Researcher: The target is ribulose-phosphate 3-epimerase from the Patescibacteria group.

Target sequence: MAEIVPAIIAKNFQELQDKIRLVEPYIKTVQIDVMDGIFVSNLTWSNPSELEKLETNLEIEVHLMVENPHRVLNEWLSSKVKRIILHWEVIKEIPNSQFPIPNLIKQIHNSGKEFGVALNLETPISVLDNFINDIDMALLMSVKPGQGGQKFEESVIPKIIALRQNYPSVKIEVDGGVNLQNIYRLIEAGVDFLVMGSAIFGKDDIGGAIEELKSLATK

Starting minibinder: MSDDERDARRAERLAGIAANAEEAARMAEEMRSGKRPADKDNIQYVANLLKNVAYGIEGELERQ

The predicted pose of the binder on its target:
């Protein structure tokens, strides 16, 4: 059983609100993709204070695809997001005295938020071994981050299986190219959260698309 | 990380910083000339581009 998490890429707050309204009746959690044009080439809406204007019962997670997450983290911690996802590929380069992973965990948890760590497709899951029991979720990318509609890379599946075997209780999220053709294999591999963009927002009947995906994810 | 890998990643970061700066300048000029509306959304977008440039450059200073 896995949860469907729509991924929103928005240029401004109005687009974010519109997309949230389209999915809100059907799901529990939405992911907001935030991109700075440096870590990835795309640029998105990124003003967490505007979330105060959003009236929703949805849990909100933010996927920060940004080069220098330590410079924006406090703004996101002050917002209504429930979970913050940072990329290991950038947080590993911050000096330990300035921004070590245990201090990130402590800072995020002390703010009442959950912490997820994202891995690019080429990054081995072993990088998580030293802190996986102290974070709330691992996000495994199944495409290169930063663009919607990319083709799912099968090489994520062995990573999901190995992560589930090594850490049976860890929450595993997958993001990139998830659709009707790969959803069963992801569920069998042990994923808990299926992040989906174009498979939902590219459909004429968004509600129907979500309900079909949910019926597959409950089995 | 090898020196070559570190140099390649720095080049990618600098390319992203430059792209943000170029887009901010392009959008500001378009708003000045009337080719783009000078409304709240467009002004906020330019502000975000410039914020990313500033954070990007400060990140490069930290890596010295």
């Amino acid at each position: 059983m896995a949860e469907i998490v729509p991924a929103i890429i928005a240029k401004n707050f109005q687009e974010l609100q519109d997309k949230i309204r389209l999915v809100e009746p059907y799901i529990k959690t939405v992911q907001i993709d935030v991109m700075d044009g440096i870590f990835v080439s795309n640029l998105t809406w990124s003003n967490p204070s505007e979330l105060e204007k959003l009236e929703t019962n949805l849990e909100i997670e933010v996927h920060l695809m940004v080069e220098n997450p330590h410079r924006v983290l406090n703004e996101w911690l002050s917002s209504k997001v429930k979970r913050i996802i940072l990329h290991w590929e950038v947080i590993k380069e911050i000096p330990n005295s300035q921004f070590p992973i245990p201090n990130l965990i402590k800072q995020i948890h002390n703010s009442g938020k959950e912490f997820g760590v994202a891995l690019n497709l080429e990054t081995p899951i072993s990088v998580l071994d030293n802190f996986i029991n102290d974070i709330d979720m691992a996000l495994l990318m199944s495409v290169k981050p930063g663009q919607g509609g990319q083709k799912f890379e099968e090489s994520v599946i062995p990573k999901i299986i190995a992560l589930r075997q090594n850490y049976p209780s860890v929450k595993i999220e997958v993001d990139g190219g998830v659709n009707l053709q790969n959803i069963y294999r992801l569920i069998e591999a042990g994923v808990d959260f299926l992040v989906m963009g174009s498979a939902i927002f590219g459909k004429d009947d968004i509600g129907g698309a979500i309900e079909e995906l949910k019926s597959l994810a409950t089995k | 990380m090898s020196d070559d890998e570190r140099d390649a990643r720095r080049a990618e970061r600098l390319a992203g910083i430059a792209a943000n700066a170029e887009e901010a300048a392009r959008m500001a000029e378009e708003m000045r000339s009337g080719k783009r509306p000078a409304d709240k959304d467009n002004i906020q977008y330019v502000a975000n581009l410039l914020k990313n440039v500033a954070y990007g450059i400060e990140g490069e200073l930290e890596r010295q």

Modeller: All the structures and binding outcomes here are computed, and none has been measured.

Researcher: What does E62A do to the strength of the complex?

Modeller: It is predicted to weaken it. The binder's Glu62, on helix 2, hydrogen-bonds to and rests against the target's His70, and forms a salt bridge with its Arg71. Alanine only grazes the target's Pro95. Other contacts shift too, but losing that polar anchor is the likely cost. The starting sequence remains the working design.

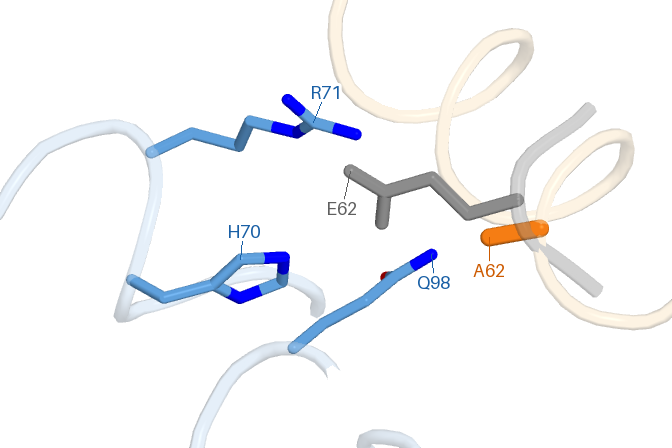
E62A, with the old side chain in gray, the new one in orange, and the target's His70, Arg71 and Gln98 in blue. Dashes in these pictures mark polar contacts in a single prediction; the discussion ignores those that don't recur across predictions.

Researcher: How should G59D rank against the working design?

Modeller: Above it, in the predictions. The binder's Gly59, on helix 2, has no side chain and hardly reaches the target. Aspartate hydrogen-bonds to the target's Asn68 and His70, pairs with Arg71 and lies against Pro95. The binder's Arg13 also gains a salt bridge to the target's Glu93, while a few contacts elsewhere go. A short acid seems well suited to this polar, positively charged patch. G59D is carried forward.

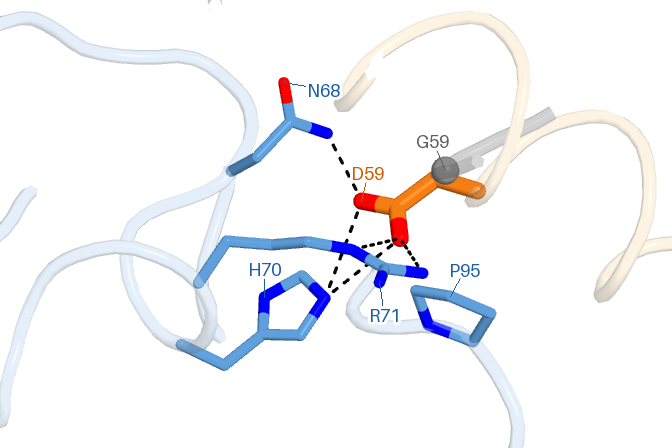
G59D with the target's Asn68, His70, Arg71 and Pro95.

Researcher: With Asp59 in place, does E62A improve binding?

Modeller: No, predicted binding is on a par. Glu62 now pairs with the target's Arg71 and touches Pro95, and alanine keeps only the Pro95 contact. Asp59 engages both His70 and Arg71, which probably makes the glutamate dispensable. The working design is unchanged.

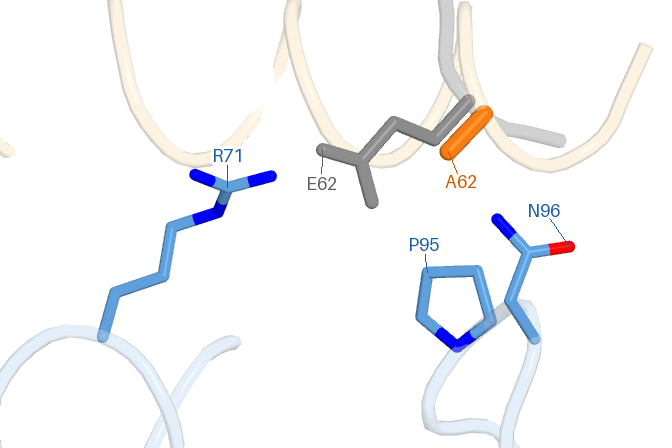
E62A with the target's Arg71, Pro95 and Asn96.

Researcher: Will E62R let the binder engage the target more strongly?

Modeller: No, less strongly, by the model. Arginine settles against the target's Asn96 and puts a positive charge near its Arg71, where there was a salt bridge. Since alanine is tolerated here, repulsion is a likelier cause than the missing bridge. Glu62 stays.

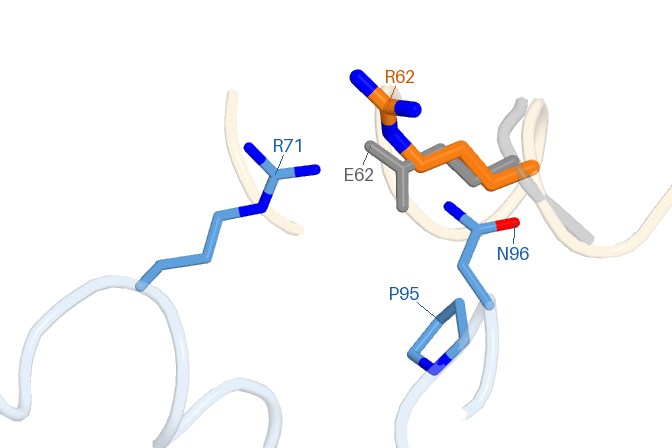
E62R with the target's Arg71, Pro95 and Asn96.

Researcher: Does Y55D favour binding or disfavour it?

Modeller: The prediction disfavours it. The binder's Tyr55, on helix 2, lies across the target's Asn68, Arg71 and Val72, whereas aspartate touches only Arg71. An acid near that arginine is apparently no substitute for a broad ring covering the surface, so Tyr55 stays.

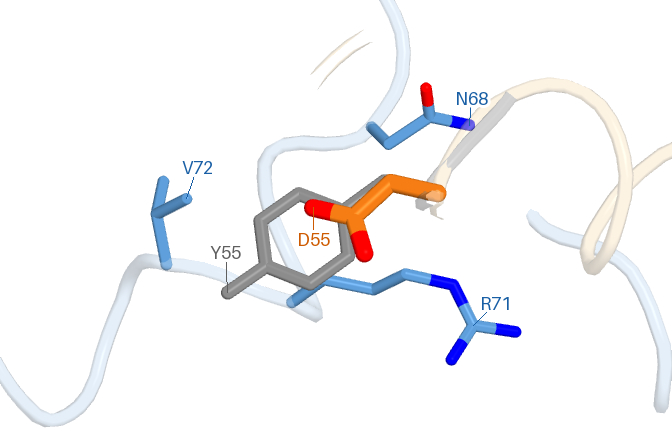
Y55D with the target's Asn68, Arg71 and Val72.

Researcher: Is the effect of R63N on affinity positive, negative or null?

Modeller: Strongly negative, as computed. The binder's Arg63, at the end of helix 2, hydrogen-bonds to the backbone of the target's Glu93 and leans on Pro95. Asparagine, probably too short, loses the bond and just brushes Pro95. The binder's Asp59 and Glu62 also lose touch with that proline. The edit is dropped.

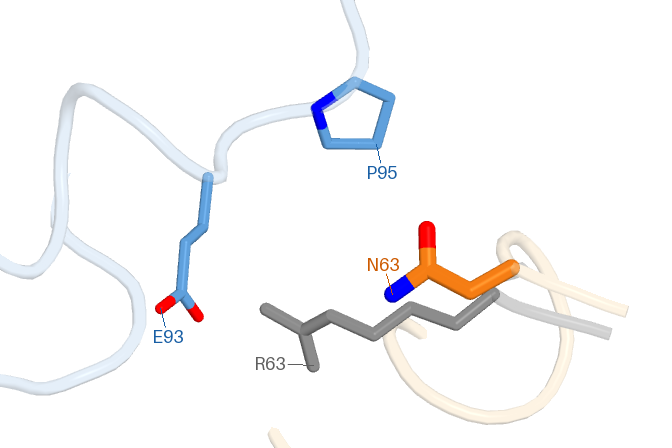
R63N with the target's Glu93 and Pro95.

Researcher: What does D59R do to the complex?

Modeller: It weakens it greatly in the model. Arginine gives up the aspartate's bonds to the target's Asn68, His70 and Arg71, and rests against Glu93 instead. The binder shifts, and its Met1, Arg9 and Arg13 lose contacts with Glu93. A long, positive side chain seems wrong in both size and charge for this spot. Asp59 stays.

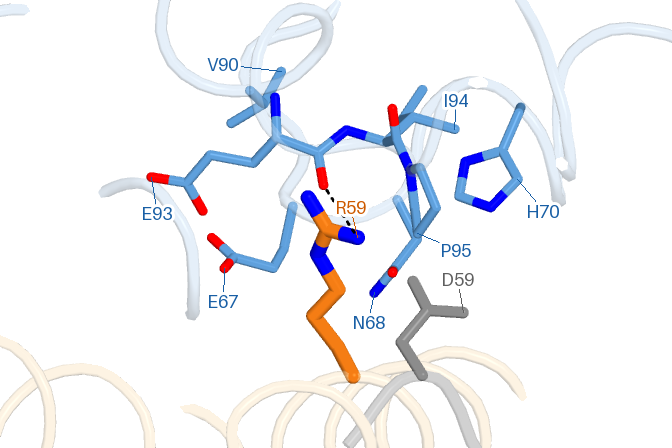
D59R with the target's Glu67, Asn68, His70, Val90, Glu93, Ile94 and Pro95.

Researcher: Where does R63K rank against the working design?

Modeller: Far below it in predicted binding. Lysine forms a salt bridge with the target's Glu93, but loses arginine's backbone hydrogen bond and its contact with Pro95. Positive charge alone does not seem enough, which points to arginine's flat, hydrogen-bonding tip. The edit is not kept.

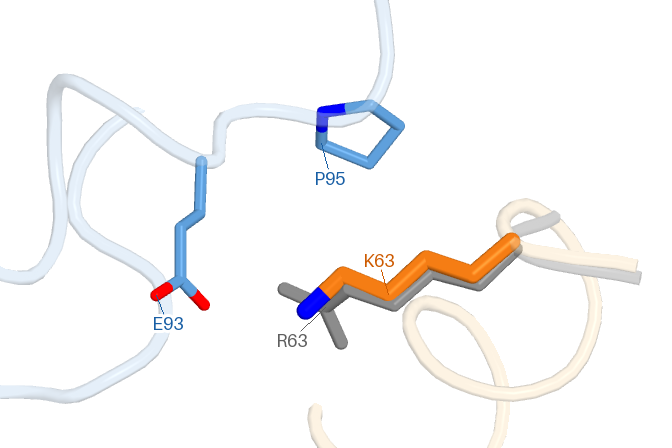
R63K with the target's Glu93 and Pro95.

Researcher: Does M1T improve binding?

Modeller: No, computed binding is about the same. The binder's Met1, in the loop before helix 1, touches the target's Glu93, while threonine makes no lasting contact. That contact at the chain's tip appears to matter little. The working design keeps Met1.

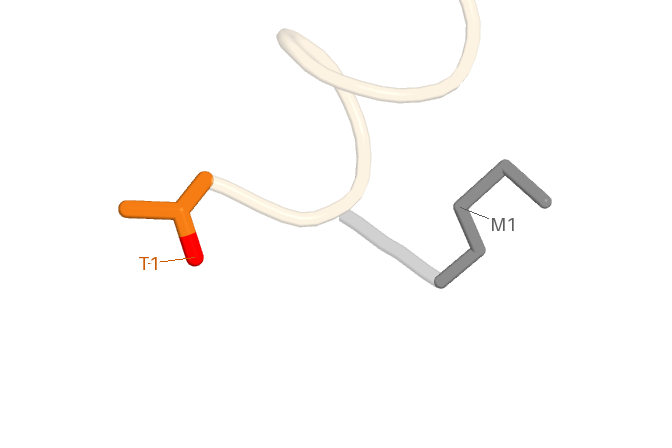
M1T, with the old binder laid onto the new pose and no target residue close enough to draw.

Researcher: Will R9K make the binder hold the target more tightly?

Modeller: No, it is expected to hold less tightly. The binder's Arg9, on helix 1, forms salt bridges with the target's Glu67 and Glu93. Lysine makes no stable contact, and the binder's Met1 and Arg13 let go of Glu93 too. Arginine's forked tip probably spans the acids in a way lysine cannot. Arg9 stays.

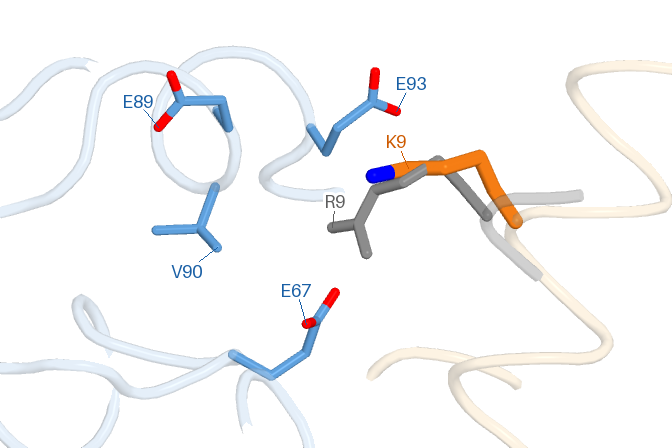
R9K with the target's Glu67, Glu89, Val90 and Glu93.

Researcher: Is N52R favourable or unfavourable for binding?

Modeller: Very unfavourable, according to the prediction. The binder's Asn52, on helix 2, sits against the target's Asp36 and hydrogen-bonds to its backbone. Arginine still touches Asp36, but loses that bond and forms no salt bridge. A long, charged side chain may fit poorly here, though the contacts do not explain so large a drop. The edit is discarded.

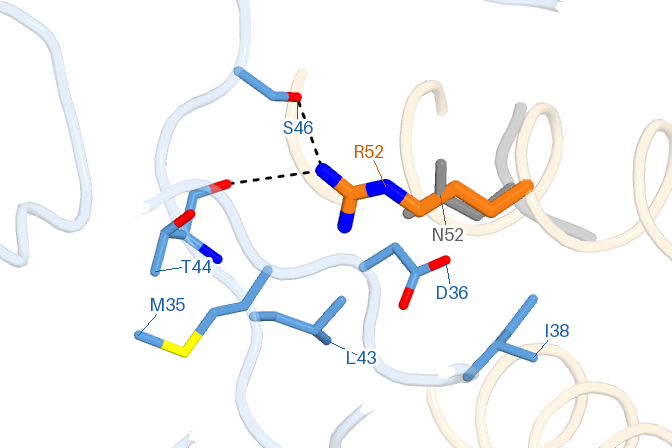
N52R with the target's Met35, Asp36, Ile38, Leu43, Thr44 and Ser46.

Researcher: What sign does the effect of R63L on affinity take?

Modeller: Negative, and the predicted loss is large. Leucine keeps the contact with the target's Pro95 but cannot hydrogen-bond to the Glu93 backbone. Asparagine, lysine and leucine all lack that bond and all fare badly, so it is probably arginine's key contribution. Arg63 stays.

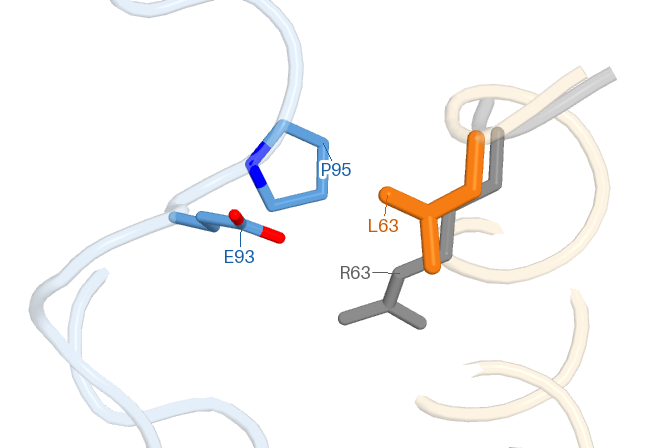
R63L with the target's Glu93 and Pro95.

Researcher: What does Y45F do to the strength of the complex?

Modeller: It is predicted to strengthen it. This helix 2 residue of the binder rests on the target's Leu43 with either ring. Dropping the hydroxyl may suit that greasy neighbour, but the contacts give no clear explanation: a little packing is lost elsewhere, and the binder's Asp41 comes near the target's like-charged Glu50. Y45F joins G59D in the working design.

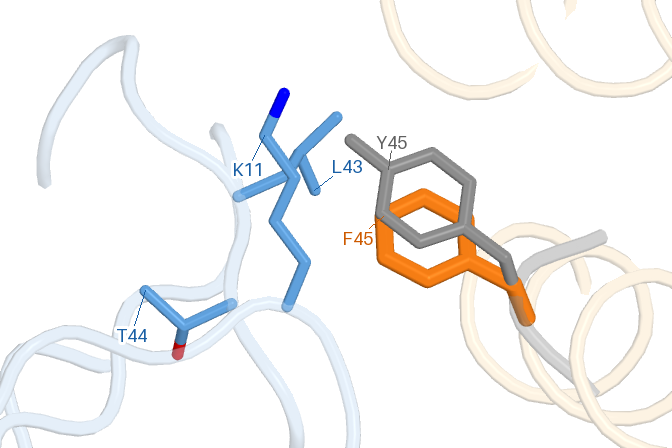
Y45F with the target's Lys11, Leu43 and Thr44.

Researcher: How does I57L rank against the working design?

Modeller: Level with it, as modelled. Neither isoleucine nor leucine at this helix 2 position keeps any contact with the target, so exchanging these similar side chains has little to alter. The binder keeps Ile57.

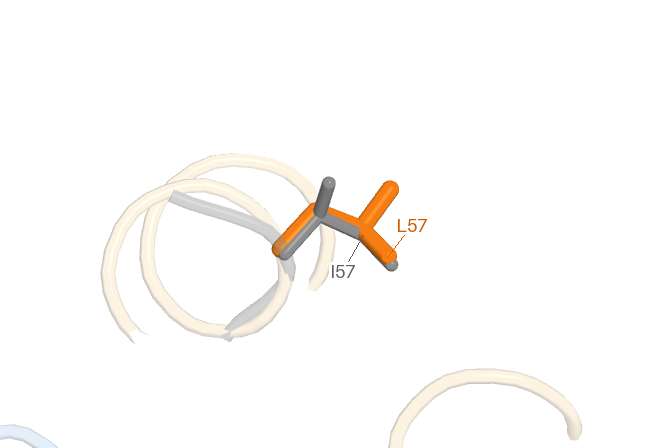
I57L, with no target residue close enough to draw.

Researcher: Now that Phe45 is present, does E62A improve binding?

Modeller: No, predicted binding is much the same. Alanine again gives up the salt bridge to the target's Arg71 and still touches Pro95, with Asp59 presumably covering the loss. The working design stands.

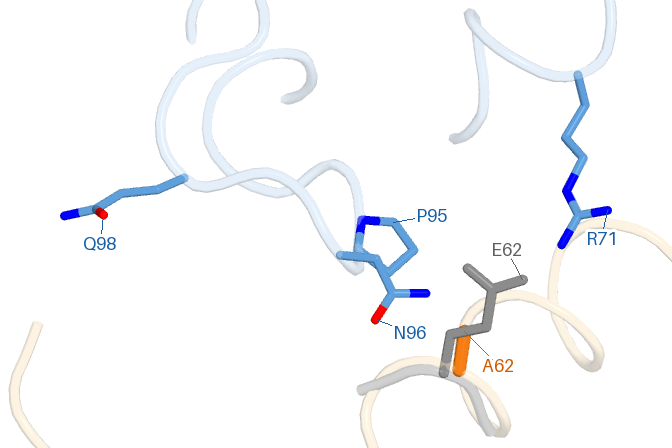
E62A with the target's Arg71, Pro95, Asn96 and Gln98.

Researcher: Will N52Y let the binder engage the target more strongly?

Modeller: Yes, more strongly, in the predictions. Tyrosine gives up asparagine's bond to the backbone of the target's Asp36, but lies against that residue and hydrogen-bonds to Ser46. The binder's Lys51 also regains a salt bridge with the target's Glu75. Arginine and tyrosine both lose the backbone bond, so that loss cannot be what separates them. A neutral ring with a polar tip probably fills the site better. N52Y is carried forward.

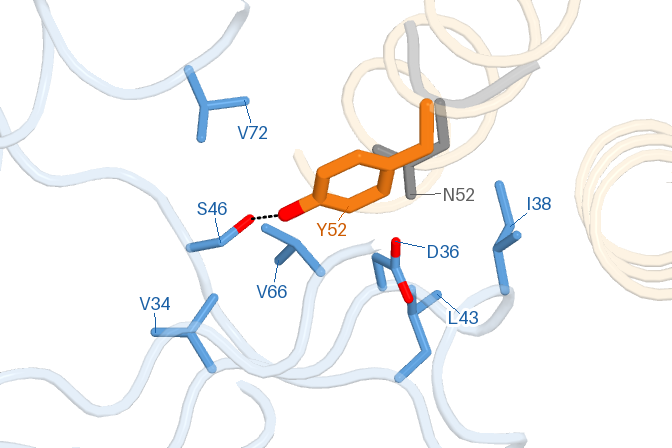
N52Y with the target's Val34, Asp36, Ile38, Leu43, Ser46, Val66 and Val72.

Researcher: With Tyr52 added, does E62A favour binding or disfavour it?

Modeller: Neither, the model suggests. The salt bridge to the target's Arg71 goes and the Pro95 contact remains. This edit has a predicted cost only in the design without Asp59, so a contact's worth seems to depend on its neighbours. Glu62 stays.

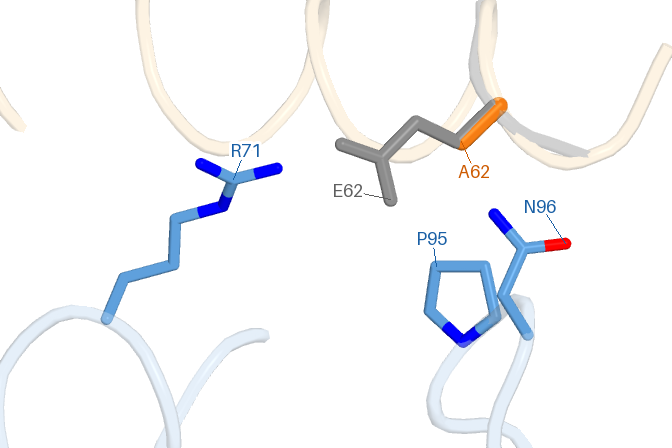
E62A with the target's Arg71, Pro95 and Asn96.

Researcher: Which design is best overall?

Modeller: The one with Y45F+N52Y+G59D. It is predicted to bind far better than the start, and its interface is modelled with confidence.

Final sequence: MSDDERDARRAERLAGIAANAEEAARMAEEMRSGKRPADKDNIQFVANLLKYVAYGIEDELERQ

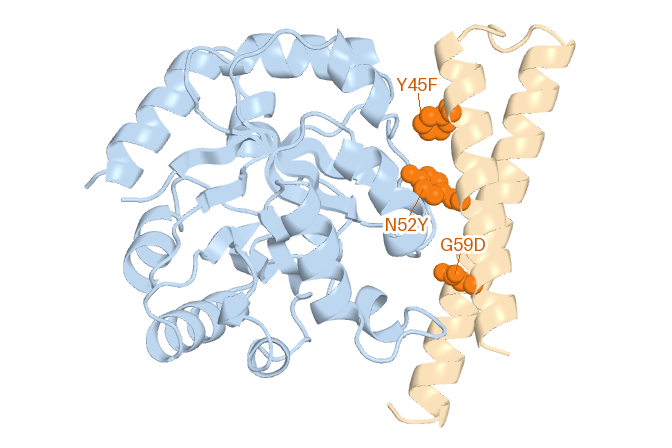
The whole final complex, with the target in pale blue, the binder in pale orange and the side chains that differ from the start as orange spheres.

Researcher: What does this target want from a binder?

Modeller: The predictions put most of the interface on helix 2. They favour a short acid at binder position 59, facing the target's Asn68, His70 and Arg71, and arginine at 63 to reach the Glu93 backbone. On helix 1, they favour arginine at 9 to bridge the target's Glu67 and Glu93.

They also favour aromatic rings along helix 2: phenylalanine at 45 on the target's Leu43, tyrosine at 52 by Asp36 and Ser46, and tyrosine at 55 across Asn68, Arg71 and Val72. Binder positions 1 and 57 tolerate the swaps tried, and 62 accepts alanine once Asp59 is present.

The predictions argue against arginine at 59 or 62, near the target's Arg71, and against arginine at 52 or aspartate at 55. They also disfavour replacing the binder's Arg9 or Arg63, even with lysine, which keeps the charge but not the contacts.